# Designing a minibinder for a bacterial OmpA family protein

The target is a bacterial OmpA family protein.

Target sequence: MPDAATKLQIQELLNKIQDAYFDFARHTLRPDAETALRANSKTLSEIIQQYPDFRLTVEGYCDERGSDEFNMALGDARAKQAKDYLVSLGLPGGQLKTVSYGKEKQVCTEHDEDCWQKNRRAHLTQAQ

Starting binder: EKFFEVDLEKFFEELDKMFEKMRKSGGETEEEIYEELEKIFEEFLKKNGLKPEDYREFRKYKR

Co-folded model of the target and the binder:
């Protein structure tokens, strides 16, 4: 278990991690999402170098529209796309897992495109 | 889980092709597009022997 100073260093690096955003009903990575994930890969490599047991969860999210089941599937596809891209950049696939929250845990609840865009994302967190 | 992951990946590849076709046609709202994608998803599940209650179980399997 890392000491307090190491946990603080990891948290500071994690604060630099960016979300990867998606277009309506799409699971494919936009160019800006690829740019964000490339930056994330550098930060995550730094974390893994300092803490080799670090594990990451790639979370997939959708906006509110559509069925729970479709959005669970779409969220999984989004998380997988983000994970696969990170692995292609050199991150160890065995330390990354995916989860879909579908349209659960919305970060924005207004019924407009600005809000829906915030929810269509892959979010990276430390795995427990 | 691997079975569902493989099937969903292939499904979304085909869905992307249909999405692009609908965008090129023009005229559909995002709501109309989403309704069509939902119908295709439901047919995909039926084709693979899945029932309405299986839709709800996706969440348990993926968590």
């Amino acid at each position: 278990m890392p000491d307090a100073a190491t946990k603080l260093q990891i948290q500071e690096l994690l604060n630099k991690i960016q979300d990867a955003y998606f277009d309506f009903a799409r699971h494919t990575l936009r160019p800006d999402a690829e740019t964000a994930l490339r930056a994330n890969s550098k930060t995550l490599s730094e974390i893994i170098q300092q803490y080799p047991d670090f594990r990451l969860t790639v979370e997939g999210y959708c906006d509110e529209r559509g069925s729970d089941e479709f959005n669970m599937a779409l969220g999984d596809a989004r998380a997988k796309q983000a994970k696969d891209y990170l692995v292609s950049l050199g991150l160890p696939g065995g330390q990354l897992k995916t989860v879909s929250y579908g349209k659960e845990k919305q970060v924005c609840t207004e019924h407009d495109e600005d809000c829906w865009q915030k929810n269509r994302r892959a979010h990276l967190t430390q795995a427990q | 889980e691997k079975f569902f992951e493989v099937d969903l990946e292939k499904f979304f590849e085909e869905l992307d092709k249909m999405f692009e076709k609908m965008r090129k046609s023009g005229g559909e709202t995002e709501e109309e597009i989403y309704e069509e994608l939902e119908k295709i998803f439901e047919e995909f599940l039926k084709k693979n022997g899945l029932k309405p209650e299986d839709y709800r179980e996706f969440r348990k399997y993926k968590r």

Every structure here is a computed model of target and binder together, and every binding outcome is a prediction rather than a measurement.

## The binder's tail and first helix

We begin with two substitutions in the binder, alanine in place of Lys62 and asparagine in place of Arg63. The predicted verdict is neutral. Position 62 has no lasting contact either way. In the tail, position 63 trades a salt bridge with the target's Glu104 for a hydrogen bond to its Thr98 backbone, which suggests the bridge is replaceable. The starting binder remains our working design.

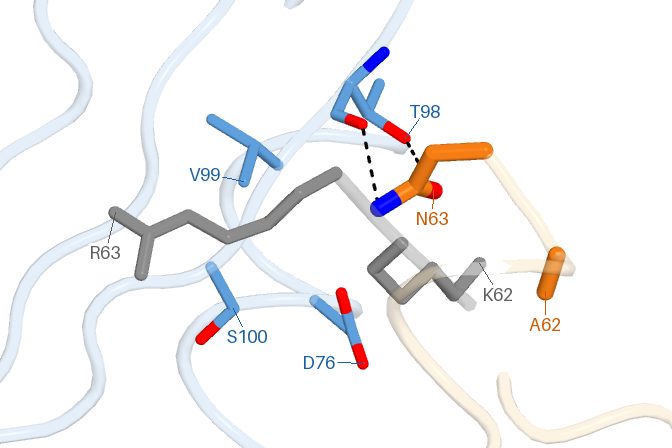
Asparagine in place of Arg63 and alanine in place of Lys62 near target Asp76, Thr98 and Ser100, with the old binder overlaid on the new pose, old side chains gray, new ones orange and target residues blue. Each close-up shows one of several predicted models, with close polar atoms joined by dashes; the text goes by what most predictions agree on, which may be fewer bonds.

When we put glutamine in place of Asp16 and phenylalanine in place of Tyr55, predicted binding holds steady. Glutamine gives up the salt bridge with the target's Arg26 but still hydrogen-bonds to it, while the binder's Phe55 settles against target Glu69 and Ala73. These exchanges may balance out, and we keep neither.

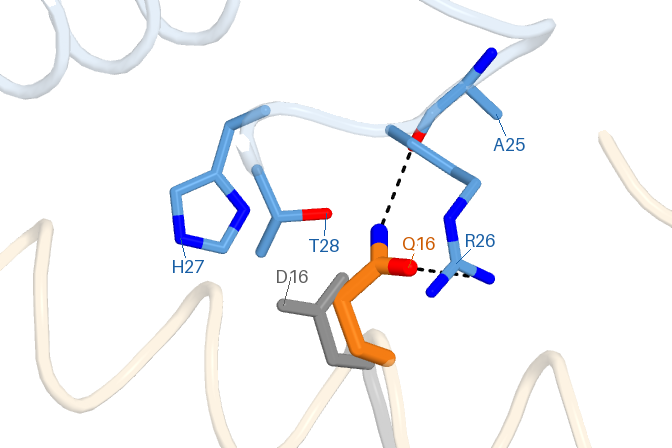
Glutamine in place of Asp16, beside target Ala25, Arg26, His27 and Thr28.

Now take alanine in place of Phe12 and aspartate in place of Glu38. Put simply, the binder is expected to stick less tightly. Its Phe12 covered a largely hydrophobic patch of target His27, Phe70, Ala73, Leu74 and Ala77, and alanine reaches only His27. The shorter acid at 38 also loses contact with target Phe70. Both thin the packing, so either could be responsible.

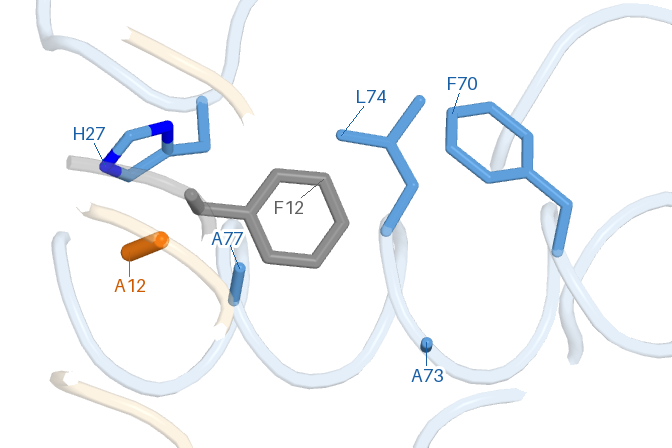
Alanine in place of Phe12, facing target His27, Phe70, Ala73, Leu74 and Ala77.

## Around the target's Phe70 and Asp76

With tyrosine in place of Glu30 and glutamate in place of Arg59, we likely have a poorer binder than the working design. Salt bridges to the target's Arg65 and Glu104 both disappear. The binder's new Glu59 also sits close to target Asp76, where like charges plausibly repel.

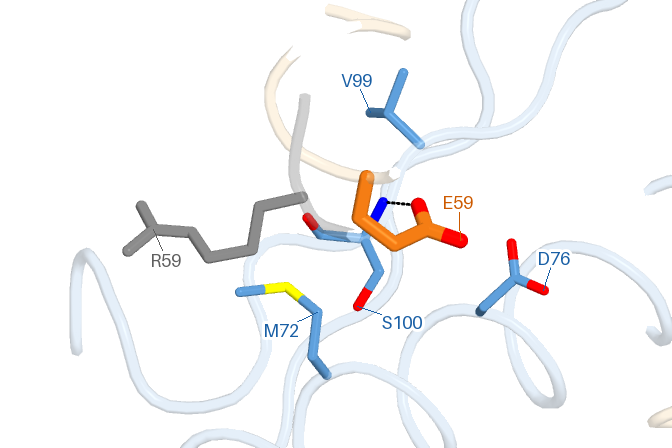
Glutamate in place of Arg59 near target Met72, Asp76 and Ser100, with the old binder overlaid on the new pose.

Tyrosine in place of Phe58, together with alanine in place of Lys62, appears inconsequential for predicted binding. Neither position holds on to the target, before or after. We stay with the starting binder.

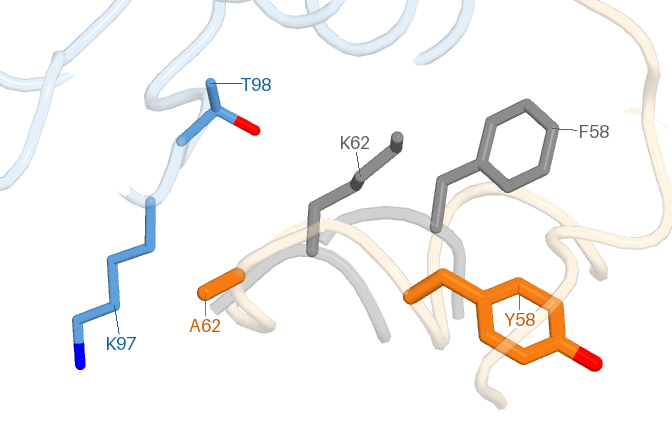
Tyrosine in place of Phe58 and alanine in place of Lys62, shown with target Lys97 and Thr98 and the old binder overlaid on the new pose.

Next come methionine in place of Phe12 and isoleucine in place of Arg59. The predicted verdict is a gain. Methionine touches less of the target than the ring did, but keeps Phe70 and Ala73. Isoleucine gives up the bridge to target Glu104 and rests against Asp76. Elsewhere, the binder's Asp16 gains a hydrogen bond to target Thr28, and its Glu31 takes over the bridge to target Arg65. Perhaps the helices seat better, though we cannot credit either substitution alone. Both enter the working design.

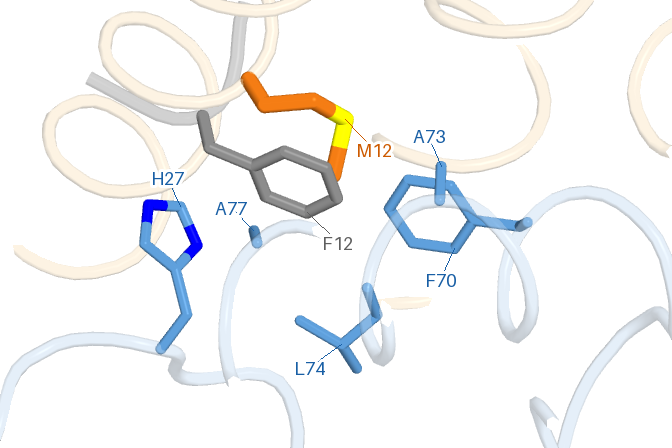
Methionine in place of Phe12, facing target His27, Phe70, Ala73, Leu74 and Ala77.

When aspartate goes in place of Glu38 and phenylalanine in place of Arg63, predicted binding declines. In the working design, Arg63 now pairs with the target's Asp76, whereas phenylalanine only grazes target Thr98. Aspartate still hydrogen-bonds to target Ser67 but again loses Phe70. Either loss could matter.

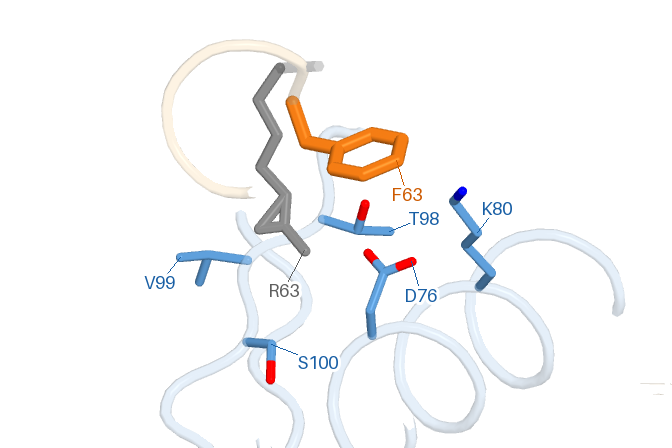
Phenylalanine in place of Arg63, near target Asp76, Lys80 and Thr98.

## The middle helix and the target's loops

Consider aspartate in place of Tyr34 and asparagine in place of Arg63. Simply put, we expect a far weaker hold, and the model finds no dependable placement for the binder. Its Tyr34 lay against target Phe24, Ala25, Gly66 and Phe70 and hydrogen-bonded to Asn71. Since asparagine at 63 was tolerated earlier, the likelier cause is putting a small, charged group into that greasy site.

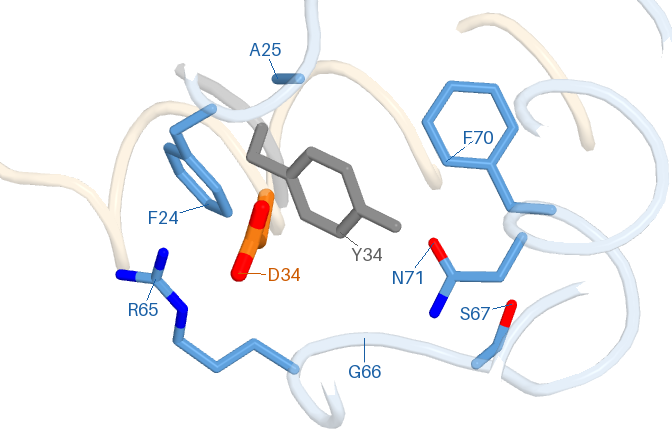
Aspartate in place of Tyr34, overlaid on the earlier design's pose among target Phe24, Ala25, Gly66, Phe70 and Asn71.

Tyrosine in place of Phe19, with leucine in place of Phe41, likely makes a much poorer binder. Tyrosine keeps the contacts with target Ala25 and Arg26. Leucine keeps target Glu69 and Phe70 but misses Ala73, and the binder's Asp16 loses its hydrogen bond to target Thr28. These modest changes do not fully explain so large a drop.

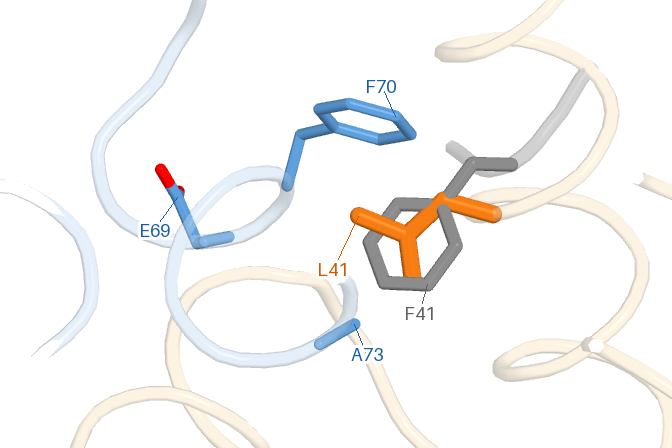
Leucine in place of Phe41, against target Glu69, Phe70 and Ala73.

Valine in place of Tyr34, alongside tyrosine in place of Arg63, appears detrimental to predicted binding. Valine touches the target's Phe24 and Arg65 but no longer reaches Ala25, Gly66 or Phe70, so being hydrophobic may not be enough here. The binder's tail also loses its bridge to target Asp76, which may share the blame.

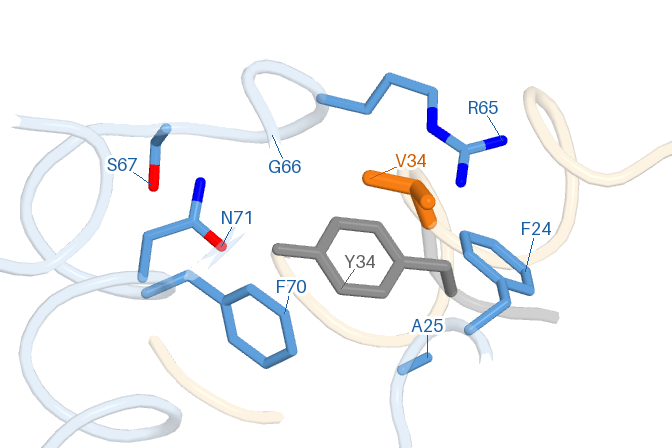
Valine in place of Tyr34, with target Phe24, Ala25, Arg65, Gly66 and Phe70.

Now we try glutamate in place of Asp16 and phenylalanine in place of Tyr34. The computed verdict is a gain. The longer acid keeps the salt bridge with target Arg26 and hydrogen-bonds to both backbone and side chain of target His27 and Thr28. Phenylalanine gives up the hydrogen bond to target Asn71, but preserves the ring's packing and adds Leu74. I infer that the ring matters more than its hydroxyl, although the gain belongs to the pair. We carry both forward.

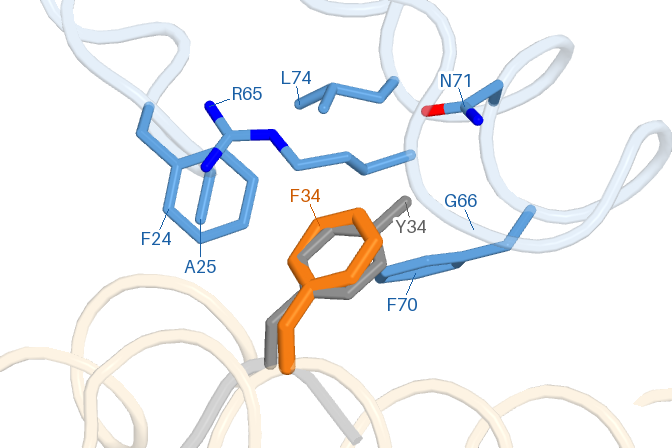
Phenylalanine in place of Tyr34, among target Phe24, Ala25, Gly66, Phe70, Asn71 and Leu74.

When we introduce phenylalanine in place of Leu37 and glutamine in place of Lys60, predicted binding declines. Position 37 still touches the target's Phe70, and position 60 picks up a contact with its Met72. The contacts offer no clear explanation.

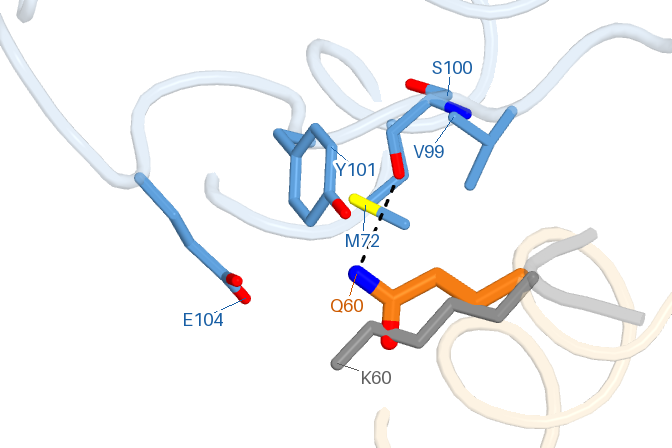
Glutamine in place of Lys60, near target Met72, Tyr101 and Glu104.

Then come tryptophan in place of Glu38 and threonine in place of Lys60. In plain terms, the binder is predicted to stick far less tightly, and no reliable complex emerges. Its Glu38 fitted against target Gly66, Ser67 and Phe70, while its Lys60 had no persistent contact. The bulky indole probably lacks room beside that loop.

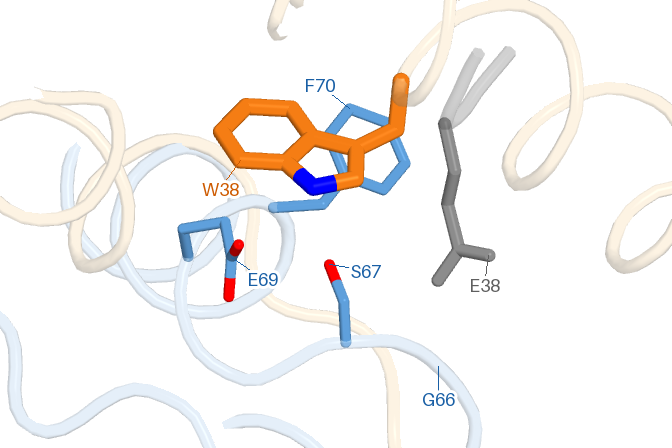
Tryptophan in place of Glu38, overlaid on the earlier design's pose beside target Gly66, Ser67, Glu69 and Phe70.

## The flanking helices and the edges of the site

Tryptophan in place of Glu16, with arginine in place of Ile59, likely gives a much poorer binder. Arginine gains a salt bridge with target Asp76. Tryptophan, however, abandons the polar network with target Arg26, His27 and Thr28 and lies against His27, Phe70, Leu74 and Ala77. The binder's Met12 loses its contacts with target Phe70 and Leu74, as though crowded out.

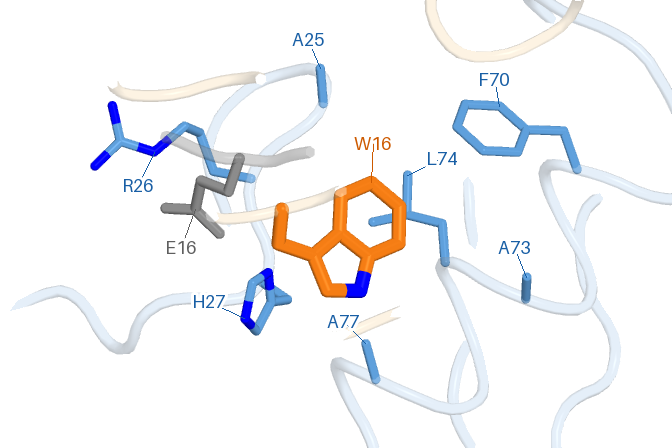
Tryptophan in place of Glu16, with target Arg26, His27, Phe70, Leu74 and Ala77.

Isoleucine in place of Tyr55, together with lysine in place of Arg56, appears beneficial to predicted binding. Position 55 shifts from the target's Ala73 to its Glu69. Lysine keeps the contact with target Met72 and the bridge to Glu104, and the binder's Leu8 now meets target Ala73. Slimmer side chains may let the helices settle closer, though the contacts leave that uncertain. Both join the working design.

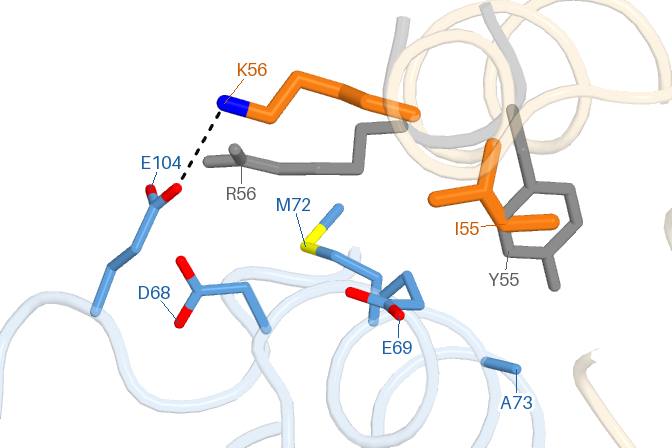
Isoleucine in place of Tyr55 and lysine in place of Arg56, near target Glu69, Met72, Ala73 and Glu104.

We turn to arginine in place of Glu42 and histidine in place of Arg63. The predicted verdict is neutral. Position 42 converts a like-charge encounter with target Glu69 into a salt bridge, while position 63 trades its bridge to target Asp76 for hydrogen bonds with Asp76 and Thr98. The effects may cancel, or both may be small. We adopt neither.

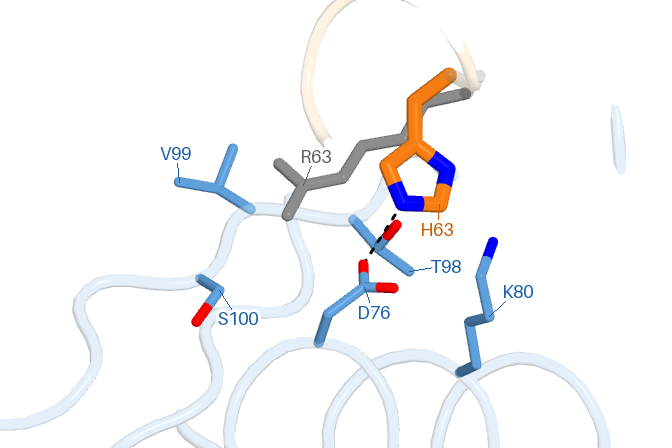
Histidine in place of Arg63, near target Asp76, Lys80 and Thr98.

With leucine in place of Glu13 and valine in place of Glu38, modeled binding holds steady. Position 13 only brushes target His27 in either form. Valine loses the hydrogen bond to target Ser67 but keeps Phe70, the contact aspartate lacked, so packing may matter more here than hydrogen bonding. The working design is unchanged.

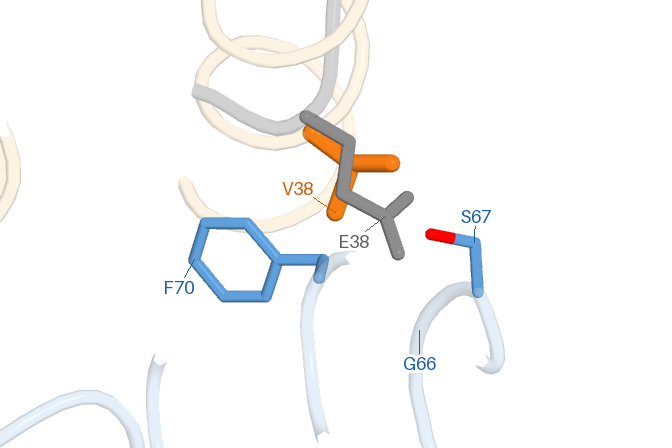
Valine in place of Glu38, beside target Gly66, Ser67 and Phe70.

Now take phenylalanine in place of Met12 and glutamate in place of Arg63. Put simply, we expect much looser binding. The ring regains its broad contact with the target, including His27 and Ala77, although the binder's Leu8 loses target Ala73. Glutamate pairs with target Lys83 instead of Asp76. Either substitution may disturb the fit, but the contacts do not account for the size of the loss.

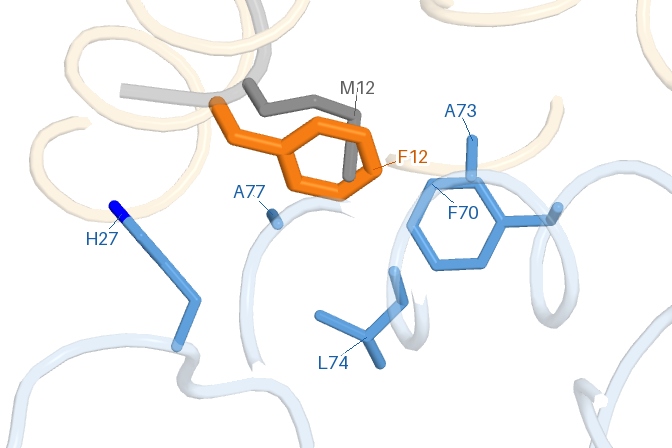
Phenylalanine in place of Met12, facing target His27, Phe70, Ala73, Leu74 and Ala77.

Tryptophan in place of Glu16, this time with lysine in place of Glu42, likely makes a far poorer binder. Lysine removes the like-charge encounter with target Glu69 but forms no lasting contact. Tryptophan again forfeits the polar network, and the binder's Met12 again loses target Phe70. The same large drop with a different partner points to the tryptophan.

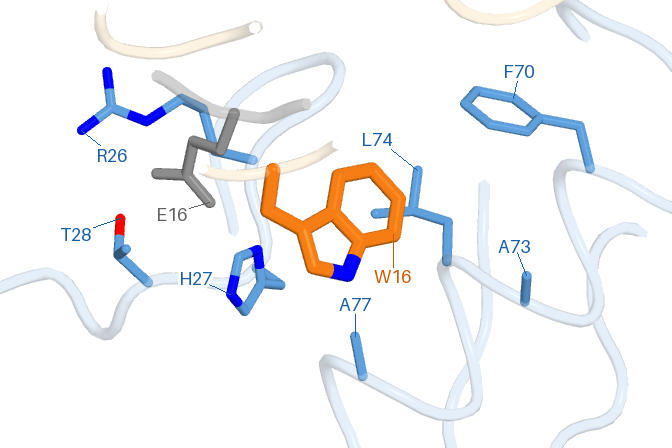
Tryptophan in place of Glu16, with target Arg26, His27, Thr28, Phe70 and Leu74.

## The interface as a whole

The best design carries Met12, Glu16, Phe34, Ile55, Lys56 and Ile59. It is predicted to bind far better than the starting binder, with a confidently modeled interface.

Final binder: EKFFEVDLEKFMEELEKMFEKMRKSGGETEEEIFEELEKIFEEFLKKNGLKPEDIKEFIKYKR

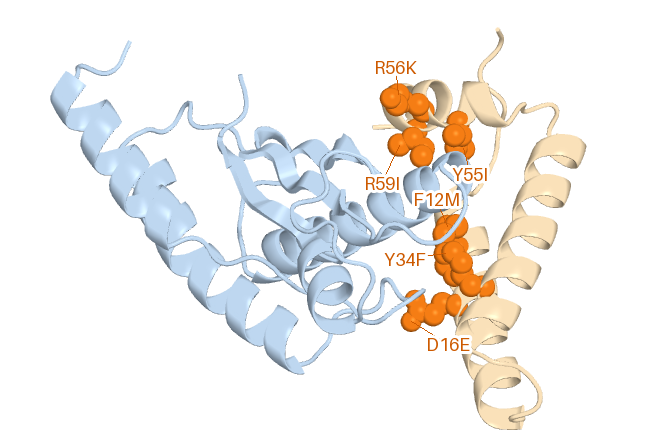
The whole final complex, with the target pale blue, the binder pale orange and side chains that differ from the start as orange spheres.

What does this target want? The predictions favor hydrophobic cover around its Phe70, supplied by the binder's Met12, Leu15, Phe34 and Phe41, with an aromatic ring at 34. They favor glutamate at binder position 16, bonding to the target's Arg26, His27 and Thr28 loop, with the binder's Phe19 and Glu20 alongside. Binder position 38 seems to need a moderately sized side chain that reaches target Phe70. On the third helix, the favored combination is isoleucine at 55 and 59, with lysine at 56 bridging to target Glu104. At 63, arginine, histidine and asparagine all appear acceptable.

The predictions argue against tryptophan at binder positions 16 and 38 and small side chains at 12 and 34. More tentatively, they disfavor acids at 59 and 63, near the target's Asp76. Because substitutions came in pairs, each of these preferences remains an inference.